# Mutating an antibody Fv against a bacterial acylphosphatase

The target was a bacterial acylphosphatase, a small enzyme that hydrolyses acyl phosphates.

Target sequence: METRCYTVTGRVQGVGFRFTARQTARKLEIKGWVRNNPDGSVTVLAHAERHALDALESFLQRGPYGARVDGVDVEIVENTDVGEEFHVRH

The site centred on a strand near the target's C-terminus, the loop following it and neighbouring helix and strand surfaces. The binder was an antibody Fv that met this site through its three heavy-chain CDR loops.

Starting heavy-chain and light-chain sequences: VH: QVQLQQPGAELVKPGASVRLSCKASGYDFKYYRIYWVRQRPGQGLQSIGGINPRSGRTNFNERFKTKATLTVDKSSSIAYLQLNSLTSEDSAVYYCTRRGYKFPSPGFAYWGQGTLVTVSA VL: DIQMTQTTSSLSASLGDRVTISCRASQDISNYLNWYQQKPDGTVKLLIYYTNNLQSGVSSRFSGSGSGTDYSLTIKNLEQEDIATYFCQQSYSKSQTFGGGTKLEIK

Structure prediction before any mutation:
Amino acid sequence: METRCYTVTGRVQGVGFRFTARQTARKLEIKGWVRNNPDGSVTVLAHAERHALDALESFLQRGPYGARVDGVDVEIVENTDVGEEFHVRH
Amino acid sequence: QVQLQQPGAELVKPGASVRLSCKASGYDFKYYRIYWVRQRPGQGLQSIGGINPRSGRTNFNERFKTKATLTVDKSSSIAYLQLNSLTSEDSAVYYCTRRGYKFPSPGFAYWGQGTLVTVSA
Amino acid sequence: DIQMTQTTSSLSASLGDRVTISCRASQDISNYLNWYQQKPDGTVKLLIYYTNNLQSGVSSRFSGSGSGTDYSLTIKNLEQEDIATYFCQQSYSKSQTFGGGTKLEIK
């Protein structure tokens, strides 16, 4: 189990990215959240086993229909308060 | 324990290039960005930029965009800062640093000892 | 780039004092503000991250506060080991920037 903080850049807001990321994360039983950033990027905080996180990462690299993903950056962070679900954060 | 190891000093001639190393240990290198910070004699800290080792993606503070190049060697856990077209204004201590683990926004919790670059005619 | 201003470049105080160091950003940085201590030997140490969170291993004599564009670091019960230069840094943008520093001396 580990917690990853992803930053997704490109044309990734206003294209259903957060909604589809939540659907994907819930199917993989990943805990955390997704948020739009003021600079146009999307942040995804995800806590799960590595194989589930790698599957989520594959989705983030592709993005939903209508998105253009220019990059996906990752850092591992200490999990202090992830909650029991995956949700959209504002 | 996280460690960032840098050589102590580099002496270079004006117009040359130098490549500074930062050897990381005690953590999974590819999952944490390496940042670089400059401090000229008697002056404050200036951020240069950072690199994500997993993707190789970089970002730079504007004044360093053409002066600096950031790379990594993932297999040896070394980050590199290359400085080009050196002048006496580039004489400084150069630190590599890494953010801490804490959410929501950790600061630079881990610092190398710094490399003193002296550009001398 | 976001400009960070520490108006006081040097500050003199006595052992046991409470001192406050100020930092101002050129725009709202939404509490993405960190504080560092640089000892005379050049060693840099993170004190406070995200405005008011104490870094692990840092004395509770240090505290941070502020919001928007205005932030401060407070050191209470000043000790000899607190002789250093203190820097603020915004981490709101990818182009992080530091303030110019405030050198603390014991009189």
């Amino acid at each position: 189990m580990e917690t990853r903080c992803y930053t997704v850049t490109g044309r990734v807001q206003g294209v259903g990215f957060r909604f589809t990321a939540r659907q994907t994360a819930r199917k993989l039983e990943i805990k955390g959240w997704v948020r739009n950033n003021p600079d146009g990027s999307v942040t995804v905080l995800a806590h799960a086993e590595r194989h589930a996180l790698d599957a989520l990462e594959s989705f983030l690299q592709r993005g939903p229909y209508g998105a253009r993903v220019d990059g996906v950056d990752v850092e591992i962070v200490e999990n202090t308060d992830v909650g029991e679900e995956f949700h959209v954060r504002h | 324990q996280v460690q960032l190891q840098q050589p102590g000093a580099e002496l270079v001639k004006p117009g040359a290039s130098v490549r500074l190393s930062c050897k990381a240990s005690g953590y999974d290198f590819k999952y944490y960005r390496i940042y670089w910070v400059r401090q000229r004699p008697g002056q404050g800290l200036q951020s240069i930029g950072g690199i994500n080792p997993r993707s190789g993606r970089t970002n730079f503070n504007e004044r360093f965009k053409t002066k600096a190049t950031l790379t990594v060697d993932k297999s040896s856990s070394i980050a590199y800062l290359q400085l080009n077209s050196l002048t006496s204004e580039d004489s400084a201590v150069y630190y590599c640093t890494r953010r801490g683990y804490k959410f929501p926004s950790p600061g630079f919790a881990y610092w190398g000892q710094g490399t003193l670059v002296t550009v001398s005619a | 780039d976001i400009q960070m201003t520490q108006t006081t470049s040097s500050l003199s105080a006595s052992l046991g004092d409470r001192v406050t160091i100020s930092c101002r950003a050129s725009q709202d940085i939404s509490n993405y503000l960190n504080w560092y201590q640089q000892k005379p030997d050049g060693t840099v140490k993170l004190l406070i991250y995200y405005t008011n969170n104490l870094q692990s291993g840092v004395s509770s004599r240090f505290s941070g506060s502020g919001s928007g564009t205005d932030y401060s670091l407070t050191i209470k019960n000043l000790e000899q080991e607190d002789i250093a230069t203190y820097f603020c840094q915004q981490s709101y943008s990818k182009s992080q920037t530091f303030g110019g520093g405030t050198k603390l001396e014991i009189k």

Every structure and every statement about binding here came from computation, not measurement. Residues are numbered sequentially along each chain, not by an antibody scheme. Each mutant was built on and compared with the baseline, the best design up to that point.

## Heavy-chain Y31Q

In the presence of Y31Q, predicted binding appeared greatly diminished. Heavy-chain Y31, in CDR-H1, had packed against target V74 and I76 and shared a backbone hydrogen bond with I76. The mutant could not be placed reliably on the target. Glutamine has the same backbone groups, so the likelier loss was the ring covering those two hydrophobic residues.

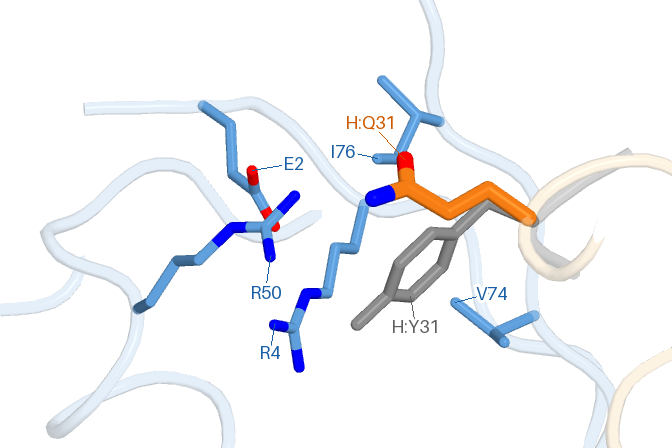
Heavy-chain Y31Q laid onto the baseline pose near target R4, V74 and I76, with the old side chain gray, the new one orange and target residues blue. The close-ups each come from a single predicted structure, whose polar contacts are dashed; the discussion ignores those that don't recur across predictions.

## Heavy-chain D28G and F103L

Predicted affinity for the D28G and F103L mutant went down sharply. Heavy-chain D28, in CDR-H1, had no consistent partner, while F103, in CDR-H3, had rested on target W33 and L45. No dependable binding position emerged. Leucine may have covered that patch poorly, or glycine may have loosened CDR-H1; the pair could not separate these explanations.

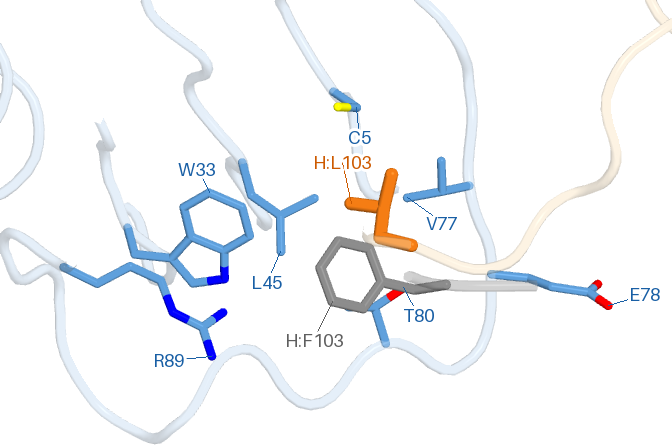
Heavy-chain F103L beside target W33, L45 and V77.

## Heavy-chain Y35K and Y101V

With Y35K and Y101V, the modelled interface was likely better than the baseline's. Heavy-chain Y35 had only grazed target E75, and lysine made no lasting contact. In CDR-H3, valine kept the backbone hydrogen bond from position 101 to target E78 and added packing against that residue.

Elsewhere, heavy-chain R33 gained a salt bridge to target E75, while heavy-chain R99 and R54 gained packing on target E75 and V74, respectively. This comparison alone could credit neither mutation, and both entered the baseline.

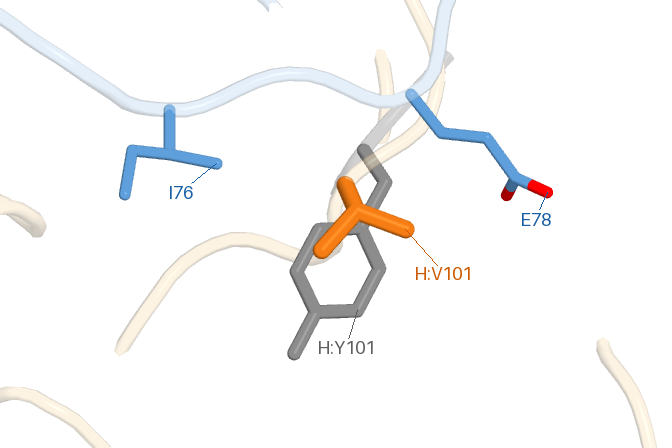
Heavy-chain Y101V beside target I76 and E78.

## Heavy-chain Y31R and N52D

With Y31R and N52D present, computed binding appeared much weaker, and the complex had no trustworthy arrangement. Heavy-chain Y31 had by now added packing and a hydrogen bond with target R4. Heavy-chain N52, in CDR-H2, had packed on target D73 and hydrogen-bonded to the V74 backbone. Each mutation plausibly brought like charges together, arginine near R4 and aspartate near D73, so either could have been responsible.

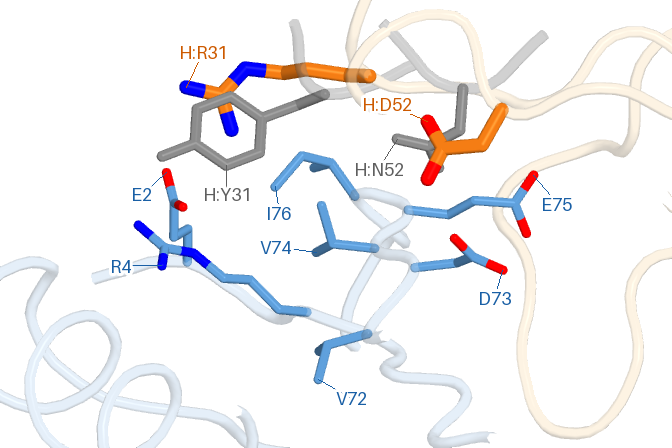
Heavy-chain Y31R and N52D near target R4, D73, V74 and I76.

## Heavy-chain V101Y

Predicted affinity for the V101Y mutant went down. Restoring tyrosine preserved the backbone bond to target E78 but gave up the packing there. The heavy chain also lost the salt bridge from D28 to target R50, the hydrogen bond from Y31 to target R4 and the packing of R57 on target D73. Because heavy-chain K35 remained, this comparison isolated valine as helpful in this background, and it was retained.

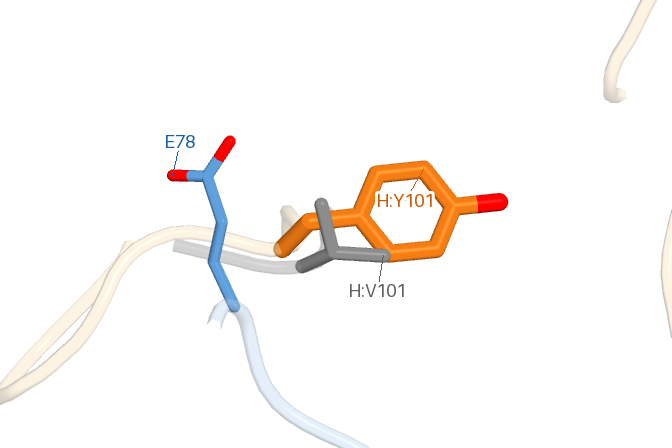
Heavy-chain V101Y beside target E78.

## Heavy-chain N52D and R57N

For N52D with R57N, the modelled interface was likely far worse than the baseline's. Heavy-chain R57, in CDR-H2, had packed on target G71 and D73 and formed a salt bridge with D73, which heavy-chain N52 also touched. The mutant found no convincing placement. Removing a positive charge and adding a negative one probably suited this acidic spot badly, although neither change was tested alone.

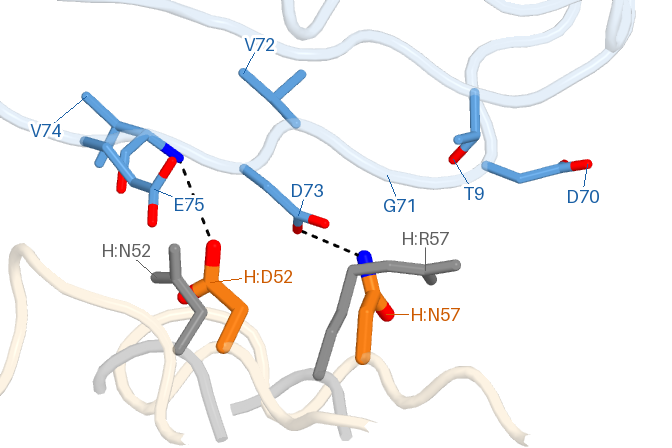
Heavy-chain N52D and R57N along target D70, G71, D73 and V74.

## Heavy-chain Y32G

In the presence of Y32G, predicted binding appeared severely diminished. Heavy-chain Y32 had lain against target I76, and with glycine the Fv's position became uncertain. Deleting the side chain presumably uncovered the isoleucine and may also have made CDR-H1 too flexible.

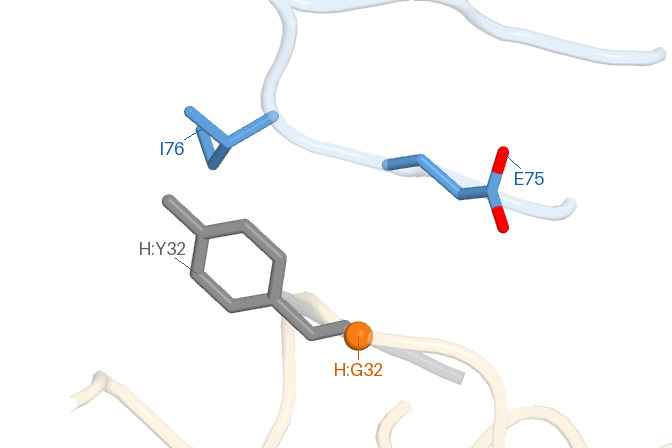
Heavy-chain Y32G near target E75 and I76.

## Heavy-chain Y32H

Predicted affinity for the Y32H mutant went up. Histidine packed on target I76 as tyrosine had, suggesting that a smaller ring could do the job that glycine could not. The contacts did not explain the gain, however: heavy-chain R33 lost its salt bridge and backbone hydrogen bond to target E75, and heavy-chain R99 lost its packing there. Y32H joined the baseline.

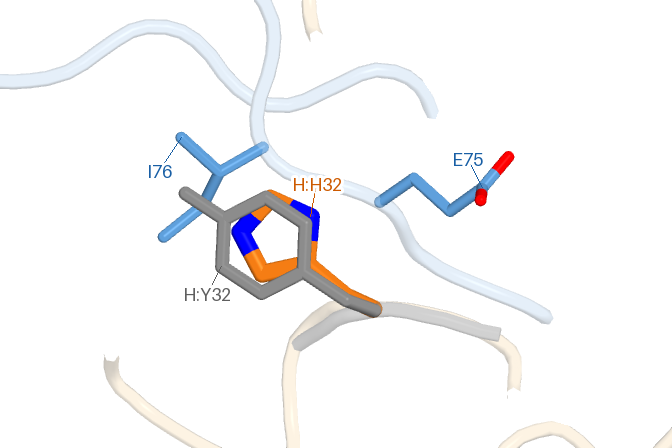
Heavy-chain Y32H near target E75 and I76.

## Heavy-chain V101Y alongside H32

With V101Y in this background, the modelled interface was likely about equal to the baseline's. Valine had been packing on target V77 and E78, whereas tyrosine kept only the backbone bond to E78. Losing that packing cost little this time, so valine's advantage apparently depended on the surrounding sequence. The baseline kept valine.

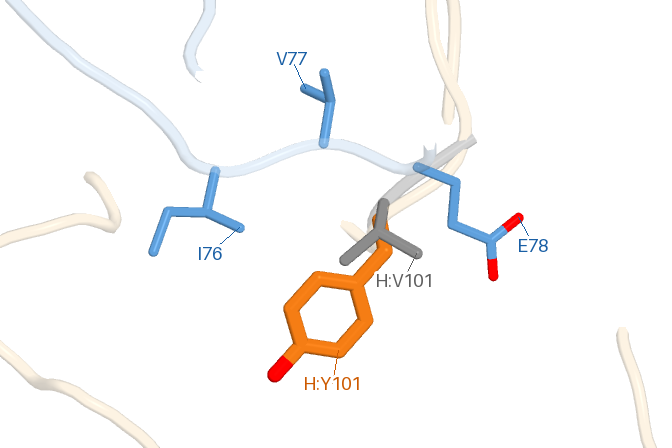
Heavy-chain V101Y near target I76, V77 and E78.

## Heavy-chain Y31L and V101L

With Y31L and V101L present, computed binding appeared far weaker, and no credible complex formed in the model. Heavy-chain Y31 had been packing on target R4, R50, V74 and I76, and heavy-chain V101 on target V77 and E78. Leucine is hydrophobic but offers neither tyrosine's flat face nor a hydroxyl for hydrogen bonding to R4. That explanation fitted Y31Q too, though V101L may have contributed.

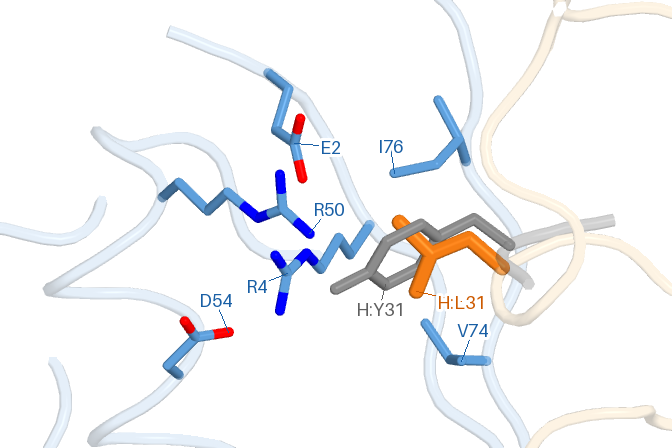
Heavy-chain Y31L among target R4, R50, V74 and I76.

## Heavy-chain S55P

Predicted affinity for the S55P mutant went down. Heavy-chain S55, in CDR-H2, had hydrogen-bonded to target D73; proline, which has no donor, merely packed against it. Heavy-chain N52 also lost its bond to the target V74 backbone, and heavy-chain R54 lost its salt bridge to target D54 and its packing on E57. The rigid proline ring may therefore have disturbed the whole loop.

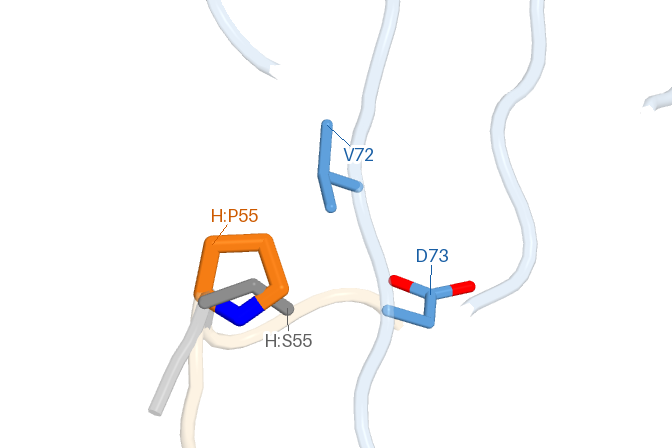
Heavy-chain S55P beside target V72 and D73.

## Heavy-chain D28S and F103E

For D28S with F103E, the modelled interface was likely much worse than the baseline's. Heavy-chain D28 had formed a salt bridge with target R50, but serine had no regular partner. Heavy-chain F103 had packed on target W33 and V77, whereas glutamate touched only L45. Heavy-chain R54 also lost packing on target E57, and heavy-chain R57 lost a hydrogen bond to target T9.

Both the broken ion pair and the charge placed on a hydrophobic patch were plausible causes. Positions 28 and 103 had again changed together, leaving their shares unknown.

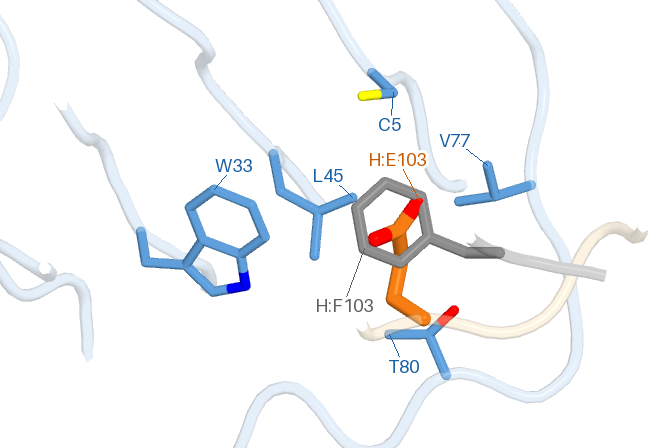
Heavy-chain F103E near target W33, L45 and V77.

## Heavy-chain K102N

In the presence of K102N, predicted binding appeared enhanced. Heavy-chain K102, in CDR-H3, had packed on target E78 and formed a salt bridge with it. Asparagine instead hydrogen-bonded to target N79, while neighbouring heavy-chain F103 gained a backbone hydrogen bond to E78 and packing on T80. The shorter side chain may have let the two loops fit together more closely, outweighing the lost salt bridge. K102N was carried forward.

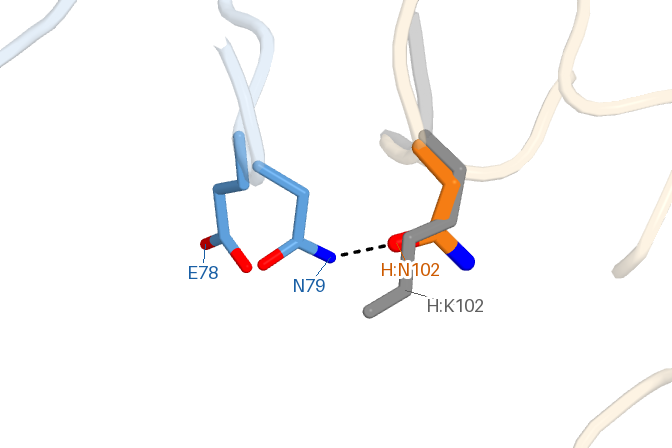
Heavy-chain K102N beside target E78 and N79.

## Heavy-chain V101W

Predicted affinity for the V101W mutant went down steeply. Like valine, tryptophan packed on target E78 and kept the backbone bond, though heavy-chain F103 lost contact with target L45. Its bulk may have shifted CDR-H3, but tyrosine had been tolerated in one background, and these contacts explained little of so large a drop.

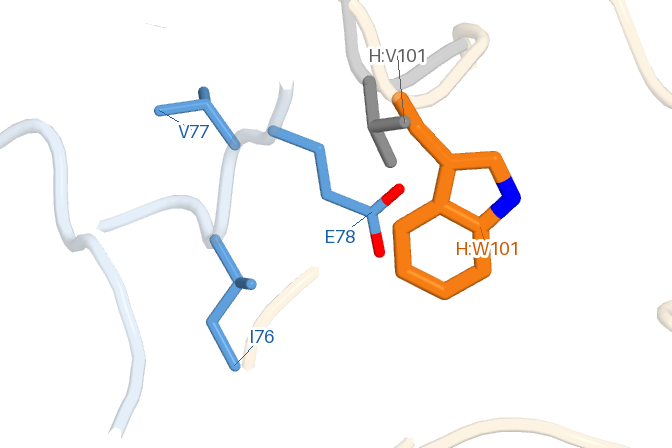
Heavy-chain V101W near target I76, V77 and E78.

## Heavy-chain Y31D

With Y31D, the modelled interface was likely far worse than the baseline's. Heavy-chain Y31 had hydrogen-bonded to target R4 and the I76 backbone while packing on R4, R50, V74 and I76. Aspartate might have paired with either arginine, yet the mutant had no well-defined position. As with glutamine, the missing aromatic surface was the likeliest reason.

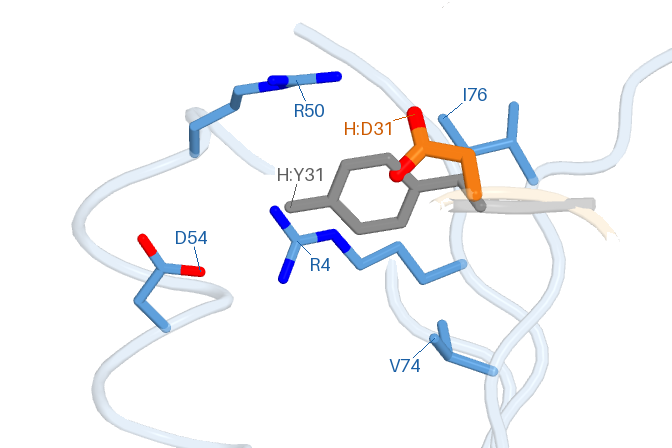
Heavy-chain Y31D laid onto the baseline pose near target R4, R50, V74 and I76.

## The resulting design

The best design overall carried heavy-chain Y32H, Y35K, Y101V and K102N, with the light chain unchanged. It was predicted to bind far better than the starting Fv, although confidence in its modelled interface was only moderate.

Final sequences: VH: QVQLQQPGAELVKPGASVRLSCKASGYDFKYHRIKWVRQRPGQGLQSIGGINPRSGRTNFNERFKTKATLTVDKSSSIAYLQLNSLTSEDSAVYYCTRRGVNFPSPGFAYWGQGTLVTVSA VL: DIQMTQTTSSLSASLGDRVTISCRASQDISNYLNWYQQKPDGTVKLLIYYTNNLQSGVSSRFSGSGSGTDYSLTIKNLEQEDIATYFCQQSYSKSQTFGGGTKLEIK

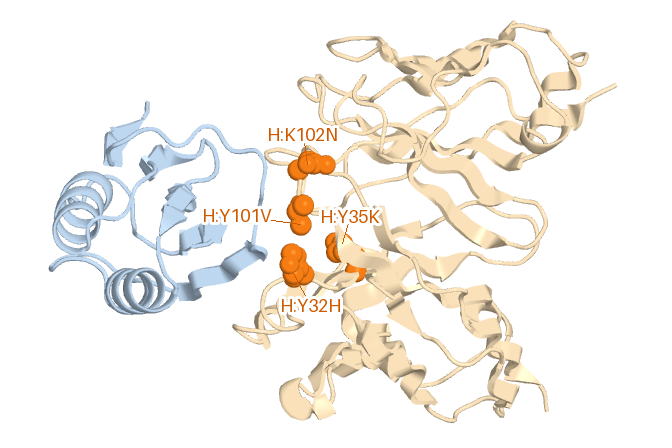
The whole final complex, with the target pale blue, the binder pale orange and side chains that differ from the start as orange spheres.

## What this target wants from a binder

In CDR-H1, the predictions favored tyrosine at heavy-chain 31, spanning target R4, R50, V74 and I76; every mutant that replaced it fared far worse. Position 32 did best with histidine against target I76, and poorly with glycine.

Around the acidic target residues, they favored hydrogen-bonding and positive side chains: heavy-chain N52, S55 and R57 at target D73. Heavy-chain R54 paired with target D54 and E57, and heavy-chain R99 with target E75, though neither arginine was mutated. Proline at 55 was disfavored, as were both mutants with aspartate at 52.

In CDR-H3, the models favored backbone pairing with target E78, valine at heavy-chain 101 (tyrosine once matched it, while tryptophan did badly) and asparagine at 102 facing target N79. Keeping heavy-chain F103 on target W33, L45, V77 and T80, and heavy-chain D28 opposite target R50, also looked preferable, although those two were only ever changed together.